The target is a LuxR family transcriptional regulator from a Betaproteobacteria bacterium, possibly just one domain of it: MLRRRPQPEAHRRSRRASETETLNAFAATRGLTPAEMGVLTLLLDGKTPKEIAATRGVAISTVRTQLKRLFAKTGTRRQADLVRWALGGS

The starting binder is a nanobody, numbered sequentially along its chain: QVQLVESGGGLVQAGDSLRLSCAASGRSFSLYTMGWFRQAPGKERERVASIGGFSGTTDYADSVKGRFTISRDNAKRTLYLQMNTLKPEDTAVYYCAASDYFGNEYWGQGTQVTVSS

Structure prediction before any mutation:
């Protein structure tokens, strides 16, 4: 049987996810599609919607539609709120 | 805040390969866009390569495309620059850099790379 300190640490530490794994888990609970997740990760890296469109090879209107869906699925209304949601803020 | 420590610099011959490493302290490594910059004597600092923390998207200066590869290992909190087919013009101090969503920048102290002909 593992030691108590390793056991509490093992349970919490072995279940402690990286920031990316935590984001993926949140995204799954809100039903984000792979496309929406792609937009979200680029947004979190500081890309503008125009840059996201260029990187993904899609029209900017497509990115804006995906952002609207992200807002709806995450219960947020603005990009700053979406970023705070994704980073575990308030 | 994050502290960055570069390693792996040295003196090599033209045509050789070298791998730079950048160890990052702190918990939020995956939140940072990371990059390598370089500065040769008398020249302005230039971006060499960058990699997104969340997206993994890479970008390279034209002068290094096809020769250099940036990568990151979030579990080890380490950024890498694989430099192949080194040229004398690659001689510079190489800096590891990180930026967060809010635009705060963090820099290492640099590691010297010298490529002799």
């Amino acid at each position: 049987m593992l030691r108590r300190r390793p056991q509490p640490e093992a349970h919490r530490r072995s279940r402690r996810a990286s920031e990316t794994e935590t984001l993926n888990a949140f995204a799954a609970t809100r039903g984000l599609t792979p496309a929406e997740m792609g937009v979200l990760t680029l947004l979190l890296d500081g890309k503008t919607p125009k840059e996201i469109a260029a990187t993904r090879g899609v029209a900017i209107s497509t990115v804006r539609t995906q952002l609207k869906r992200l807002f709806a699925k995450t219960g947020t209304r603005r990009q700053a709120d979406l970023v705070r949601w994704a980073l575990g803020g308030s | 805040q994050v502290q960055l420590v570069e390693s792996g610099g040295g003196l090599v011959q033209a045509g050789d390969s070298l791998r730079l490493s950048c160890a990052a302290s702190g918990r939020s490594f995956s939140l940072y866009t990371m990059g390598w910059f370089r500065q040769a004597p008398g020249k302005e600092r230039e971006r060499v390569a960058s990699i997104g923390g969340f997206s993994g998207t890479t970008d390279y200066a034209d002068s290094v495309k096809g020769r250099f590869t940036i990568s990151r290992d979030n579990a080890k909190r380490t950024l890498y620059l694989q430099m192949n087919t080194l040229k004398p013009e690659d001689t510079a101090v190489y800096y590891c850099a990180a930026s967060d969503y809010f635009g705060n920048e963090y820099w290492g102290q640099g590691t010297q790379v010298t490529v002799s002909s």

The site comprises target residues E19, T20, L23, T41 to D45, T55, Q79, A80, V83, R84 and L87 in helices, and G46 and K47 in a loop. Every structure and effect below comes from a prediction model, and no binding was measured. The starting nanobody, which the model cannot place confidently, is the initial lead. Each candidate is made from the current lead and compared with it, and all mutations are in the binder.

Problem. What does G53L do in CDR2?

Solution. It is predicted to bind more weakly and is dropped. Neither design has a reliable pose, so contacts offer no explanation.

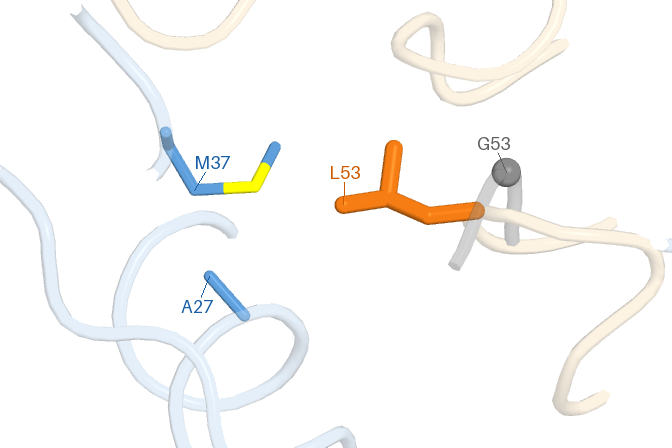
G53L near target A27 and M37, with the old binder laid onto the new pose; close-ups show the old side chain in gray, the new in orange and target residues in blue. Throughout, dashed lines are the polar contacts of just the one model drawn; the text counts only contacts that most of the models share.

Problem. How does S30L/S55T, spanning CDR1 and CDR2, fare?

Solution. Predicted binding is weaker, and the start remains the lead. Placement is still uncertain, and the two mutations cannot be judged separately.

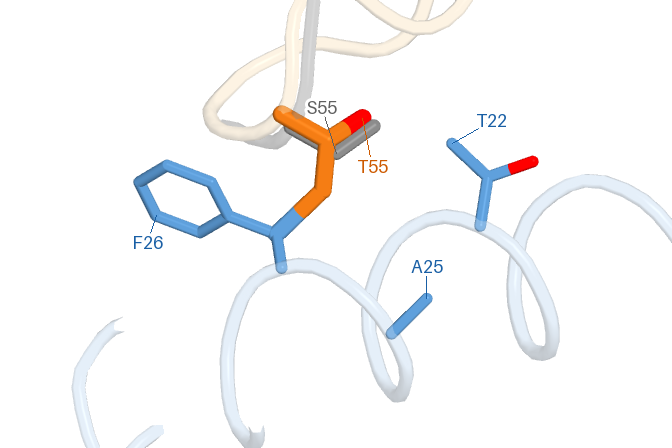
S55T near target T22, A25 and F26, with the old binder laid onto the new pose.

Problem. What follows from adding a positive charge to CDR2 with G56R?

Solution. This candidate is predicted to bind more weakly and is set aside. There is again no dependable pose to interpret.

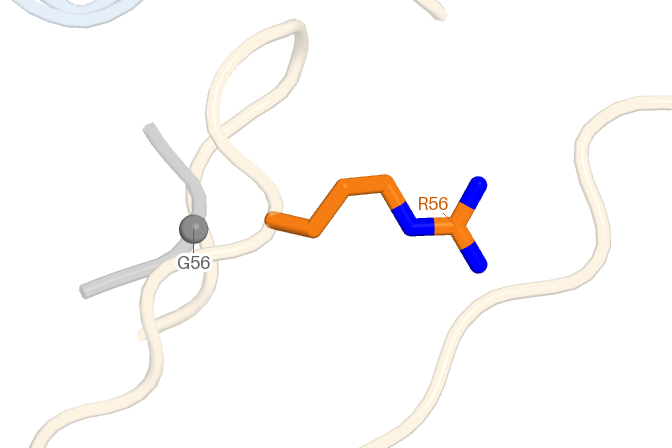
G56R, with no target residue close enough to draw.

Problem. What happens when F54W enlarges an aromatic ring in CDR2?

Solution. The candidate is predicted to bind more tightly and becomes the current lead. A confident pose appears, in which W54 rests against target L23, T41, L44 and L87 while its backbone hydrogen-bonds to target D45. The broad indole ring probably covers this largely hydrophobic patch better than phenylalanine can.

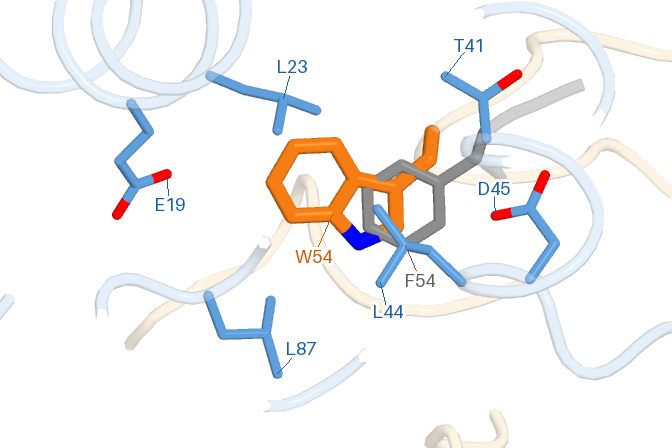
F54W among target E19, L23, T41, L44, D45 and L87.

Problem. What is the effect of L31R in CDR1?

Solution. Predicted binding tightens, and R31 is carried forward. L31 only grazed target L87, whereas R31 forms a salt bridge and a backbone hydrogen bond with target E19. The pose shifts, bringing binder S30 against E19 and binder W54 against D45. A long, positive side chain seems well matched to this acidic part of the site.

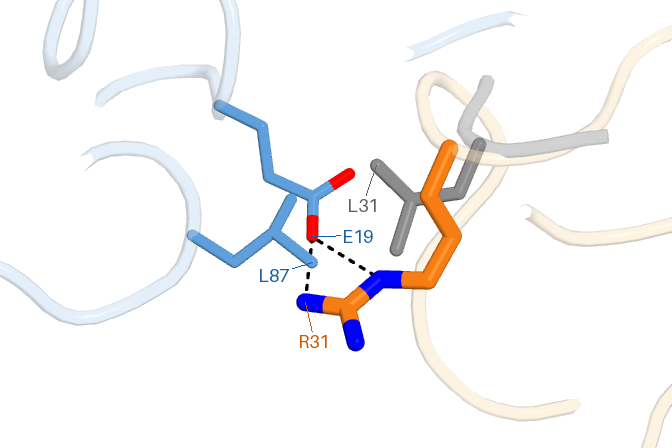
L31R with target E19 and L87.

Problem. What if W54N/Y101L replaces aromatics in CDR2 and CDR3?

Solution. It is predicted to bind far more weakly and is discarded. In the lead, W54 covers its hydrophobic patch, while Y101 lies against target L43, L44 and V83 and hydrogen-bonds to Q79. Without both rings the model no longer settles on a pose, though the pair does not reveal which loss matters more.

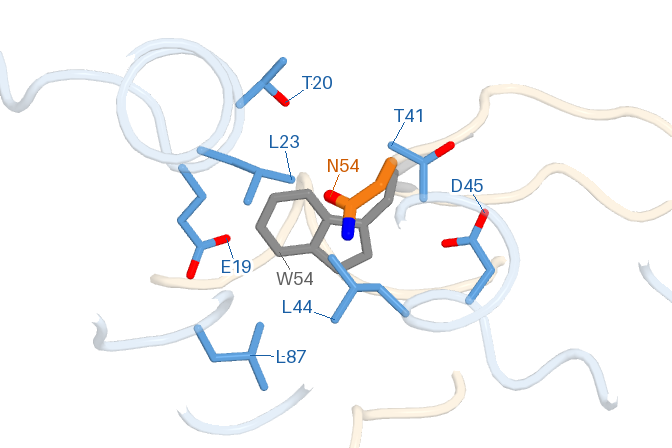
W54N laid onto the earlier pose, near target L23, T41, L44, D45 and L87.

Problem. How does Y101H alone compare?

Solution. It is predicted to bind more weakly, so tyrosine stays. H101 touches target V83 and L87 but gives up L43, L44 and the hydrogen bond to Q79, and binder S30 loses its packing on E19. The smaller, more polar ring probably fills this surface less well.

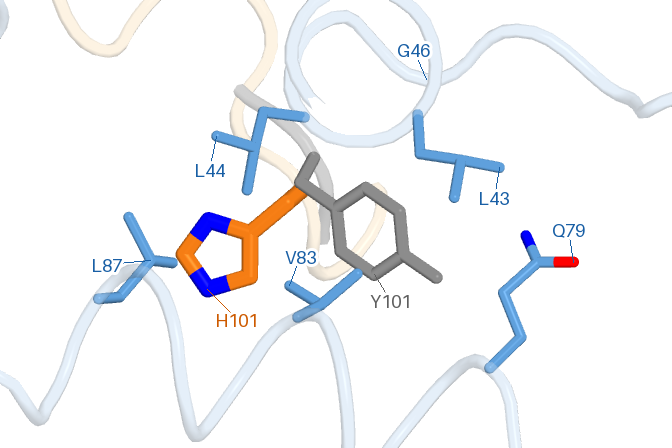
Y101H with target L43, L44, Q79, V83 and L87.

Problem. What comes of S28V/S55E, in CDR1 and CDR2?

Solution. Predicted binding is much weaker, the pose becomes uncertain, and the lead stands. Binder S28 had hydrogen-bonded to target E19, which a valine side chain cannot do. Binder S55 had nestled against target T41 and L42, bonding to D45 through both backbone and side chain. Glutamate may crowd that spot and repel D45, but either mutation could contribute.

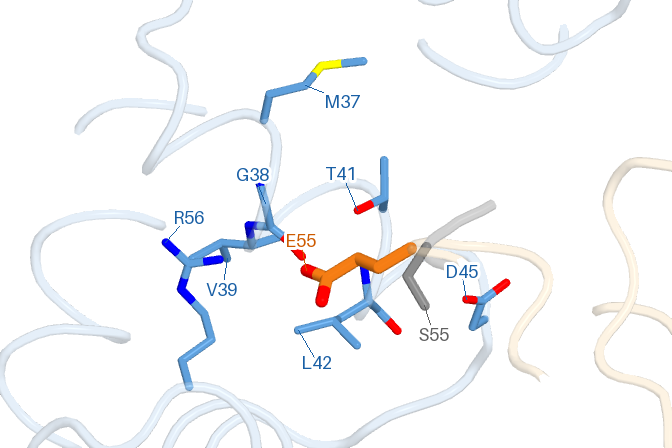
S55E laid onto the earlier pose, near target T41, L42 and D45.

Problem. What does G52K do in CDR2?

Solution. The candidate is predicted to bind far more weakly and is dropped. G52 only brushes target D45, yet with lysine there no reliable pose remains. Although opposite charges might attract, the loop may need glycine's small size or backbone freedom here.

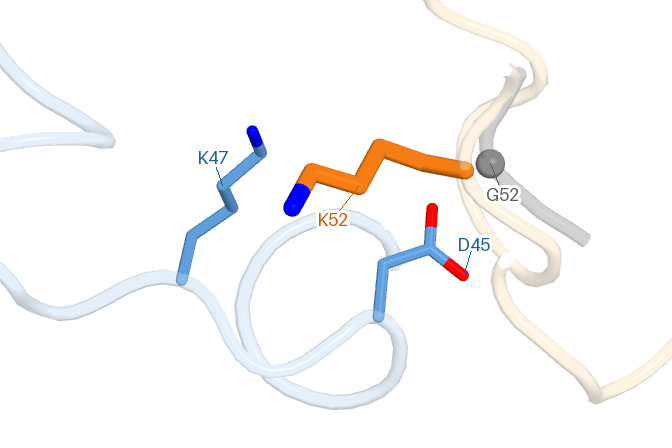
G52K laid onto the earlier pose, near target D45 and K47.

Problem. How does F29K in CDR1 affect the complex?

Solution. It is predicted to bind about as tightly, and the lead is unchanged. Both residues make only glancing contact with target E19. Binder R31 gains a hydrogen bond to target T20, while binder S28 and S30 lose contacts with E19 and W54 loses its packing on D45. These changes may roughly cancel.

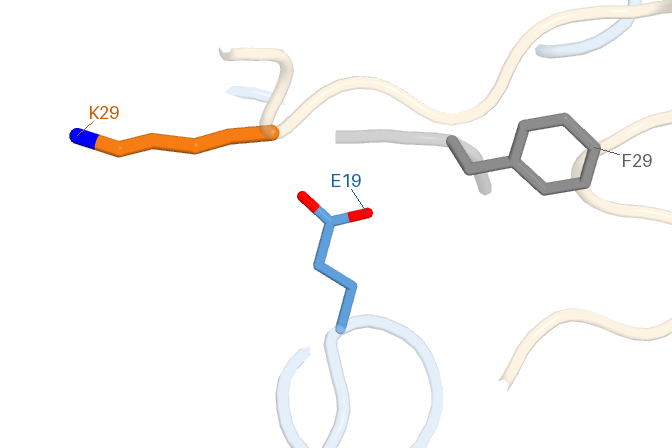
F29K near target E19, with the old binder laid onto the new pose.

Problem. What results from T57F/D100N, in CDR2 and CDR3?

Solution. The pair is predicted to bind more tightly and becomes the current lead. Binder T57 skimmed target L42 and T55, and F57 now packs against that threonine. Binder position 100 has no lasting target contact before or after. Binder S30 and W54 lose packing on E19 and D45 respectively, and Y101 loses its bond to Q79. The contacts do not clearly explain the gain, and neither mutation can claim it alone.

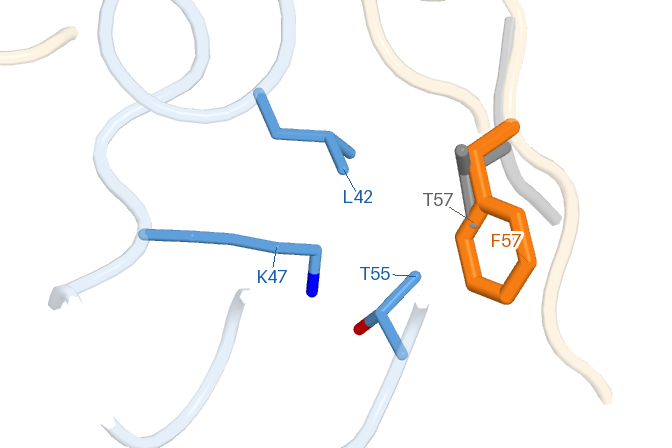
T57F with target L42, K47 and T55.

Problem. What happens when S55G removes a side chain from CDR2?

Solution. Predicted binding is far weaker, so serine is retained. The model can no longer place the binder with confidence. Glycine lacks the hydroxyl that bonded to target D45, offers less to T41 and L42, and may loosen the loop. This single mutation shows that the serine matters in its own right.

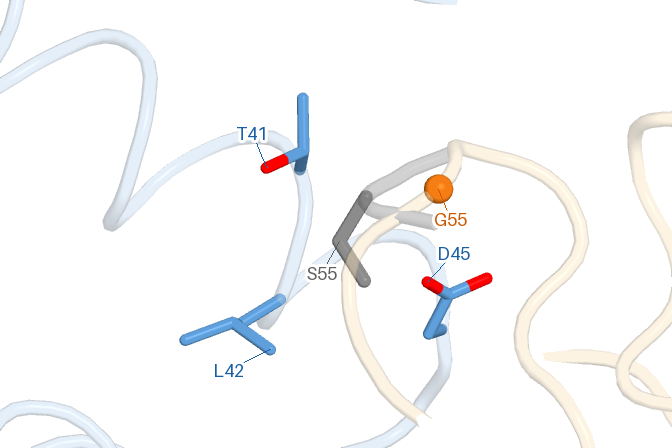
S55G with target T41, L42 and D45.

Problem. How does G52T/G56D, replacing two CDR2 glycines, fare?

Solution. It is predicted to bind much more weakly and is discarded. Both glycines lightly touched target D45. T52 now packs and hydrogen-bonds there, and binder W54 packs there too, while D56 makes no lasting contact. But the pose shifts: binder R31 and T33 lose hydrogen bonds to the backbones of target L87 and D45 respectively, and binder S55 leaves T41. The new contacts apparently cannot repay that disruption, whichever mutation causes it.

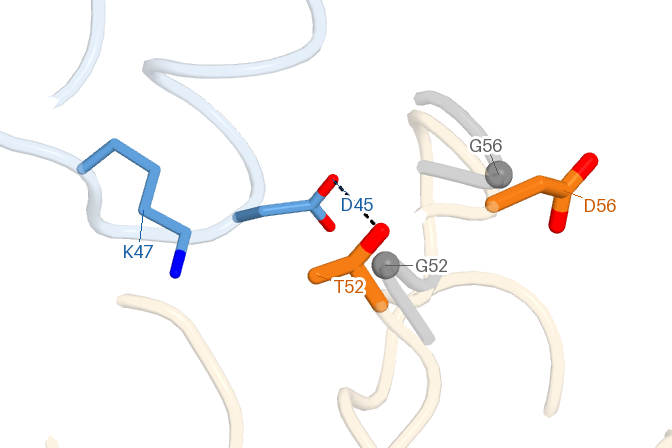
G52T/G56D with target D45 and K47.

Problem. What does S30R/G53A do across CDR1 and CDR2?

Solution. This candidate is predicted to bind more tightly and takes over as the current lead. S30 hydrogen-bonded to target E19; R30 packs against it and hydrogen-bonds to T20. A53 keeps the backbone bond that glycine made to target D45. Binder Y101 gains packing and a hydrogen bond at target A80, while binder F102 leaves L87. Arginine's reach may help, but its share cannot be separated from alanine's.

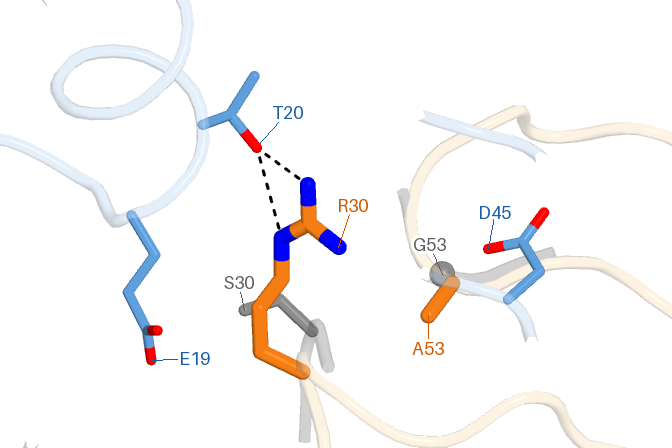
S30R/G53A with target E19, T20 and D45.

Problem. What if R31L restores the original CDR1 leucine?

Solution. The reversal is predicted to bind more weakly, and arginine stays. L31 still packs on target E19 but loses the salt bridge, along with the packing and hydrogen bond at target L87. This agrees with L31R and suggests that the charged tip matters.

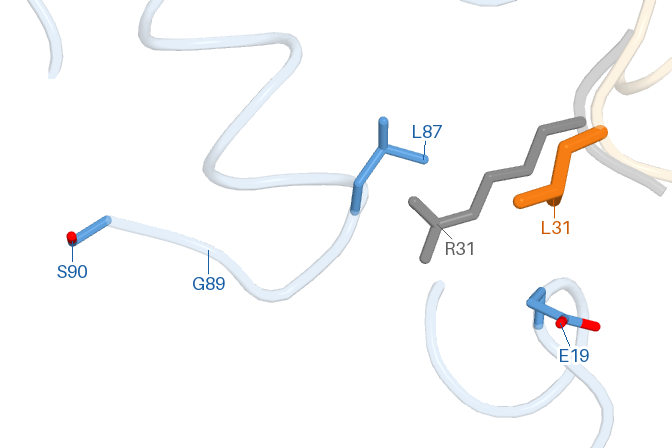
R31L with target E19, L87, G89 and S90.

Problem. What is the effect of T33H/S55H, in CDR1 and CDR2?

Solution. Predicted binding is far weaker, with no trustworthy pose, and the lead holds. Binder T33 had hydrogen-bonded to the backbone of target D45, and binder S55 also bonded to that aspartate. Histidine rings may be too bulky for these close contacts, though their effects are not separated.

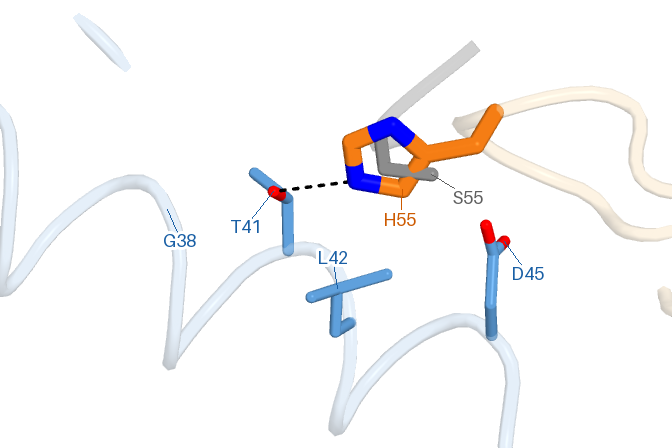
S55H with target G38, T41, L42 and D45.

Problem. How does F57D in CDR2 compare?

Solution. Predicted binding is essentially unchanged, and F57 is kept. D57 gives up the packing on target T55 and only skims L42, K47 and T55. The ring therefore seems dispensable, which cautions against crediting it for the gain from T57F/D100N.

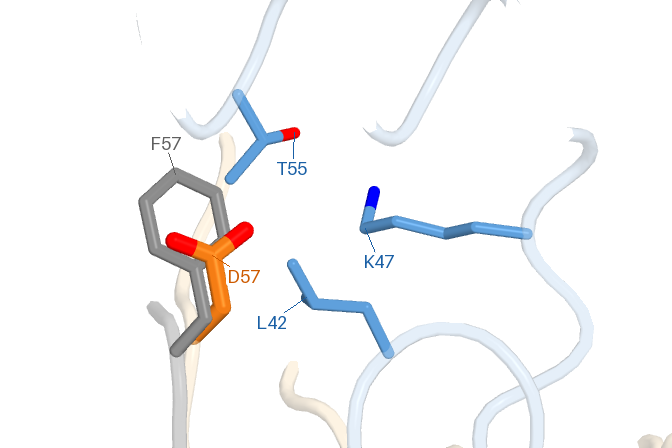
F57D with target L42, K47 and T55.

The best design overall carries S30R/L31R/G53A/F54W/T57F/D100N. It has a confident modelled interface and is predicted to bind far more tightly than the start.

Its sequence is: QVQLVESGGGLVQAGDSLRLSCAASGRSFRRYTMGWFRQAPGKERERVASIGAWSGFTDYADSVKGRFTISRDNAKRTLYLQMNTLKPEDTAVYYCAASNYFGNEYWGQGTQVTVSS

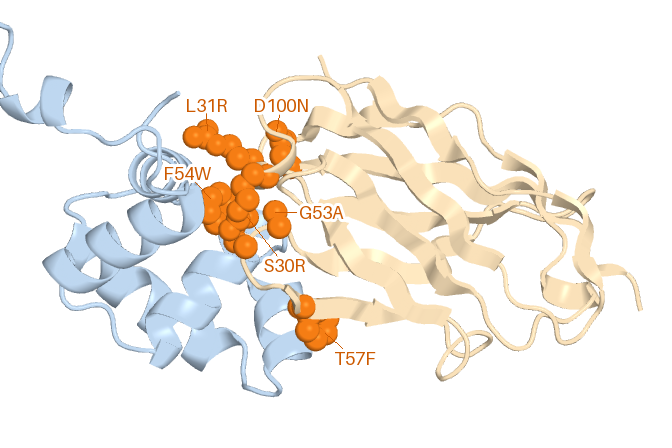
The final complex, with the target pale blue, the binder pale orange and side chains that differ from the start as orange spheres.

The predictions favor large aromatics on this target's hydrophobic surfaces. Binder W54 covers target L23, T41, L44 and L87, and binder Y101 lies on L43, Q79, A80 and V83, with binder F102 alongside on V83 and R84. At target E19 they favor arginine at binder position 31 for its salt bridge, accompanied in the best design by R30 reaching target T20.

Target D45 appears to want a close fit of hydrogen bonds, supplied by the backbone of binder residues 53 to 55 and by the small hydroxyl-bearing S55 and T33. Binder positions 29 and 57 look more tolerant. The predictions argue against replacing S55, shrinking the aromatics at 54 and 101, or returning 31 to leucine. They also favor keeping the binder's glycines at 52 and 56, since every candidate that changed either is predicted to bind more weakly.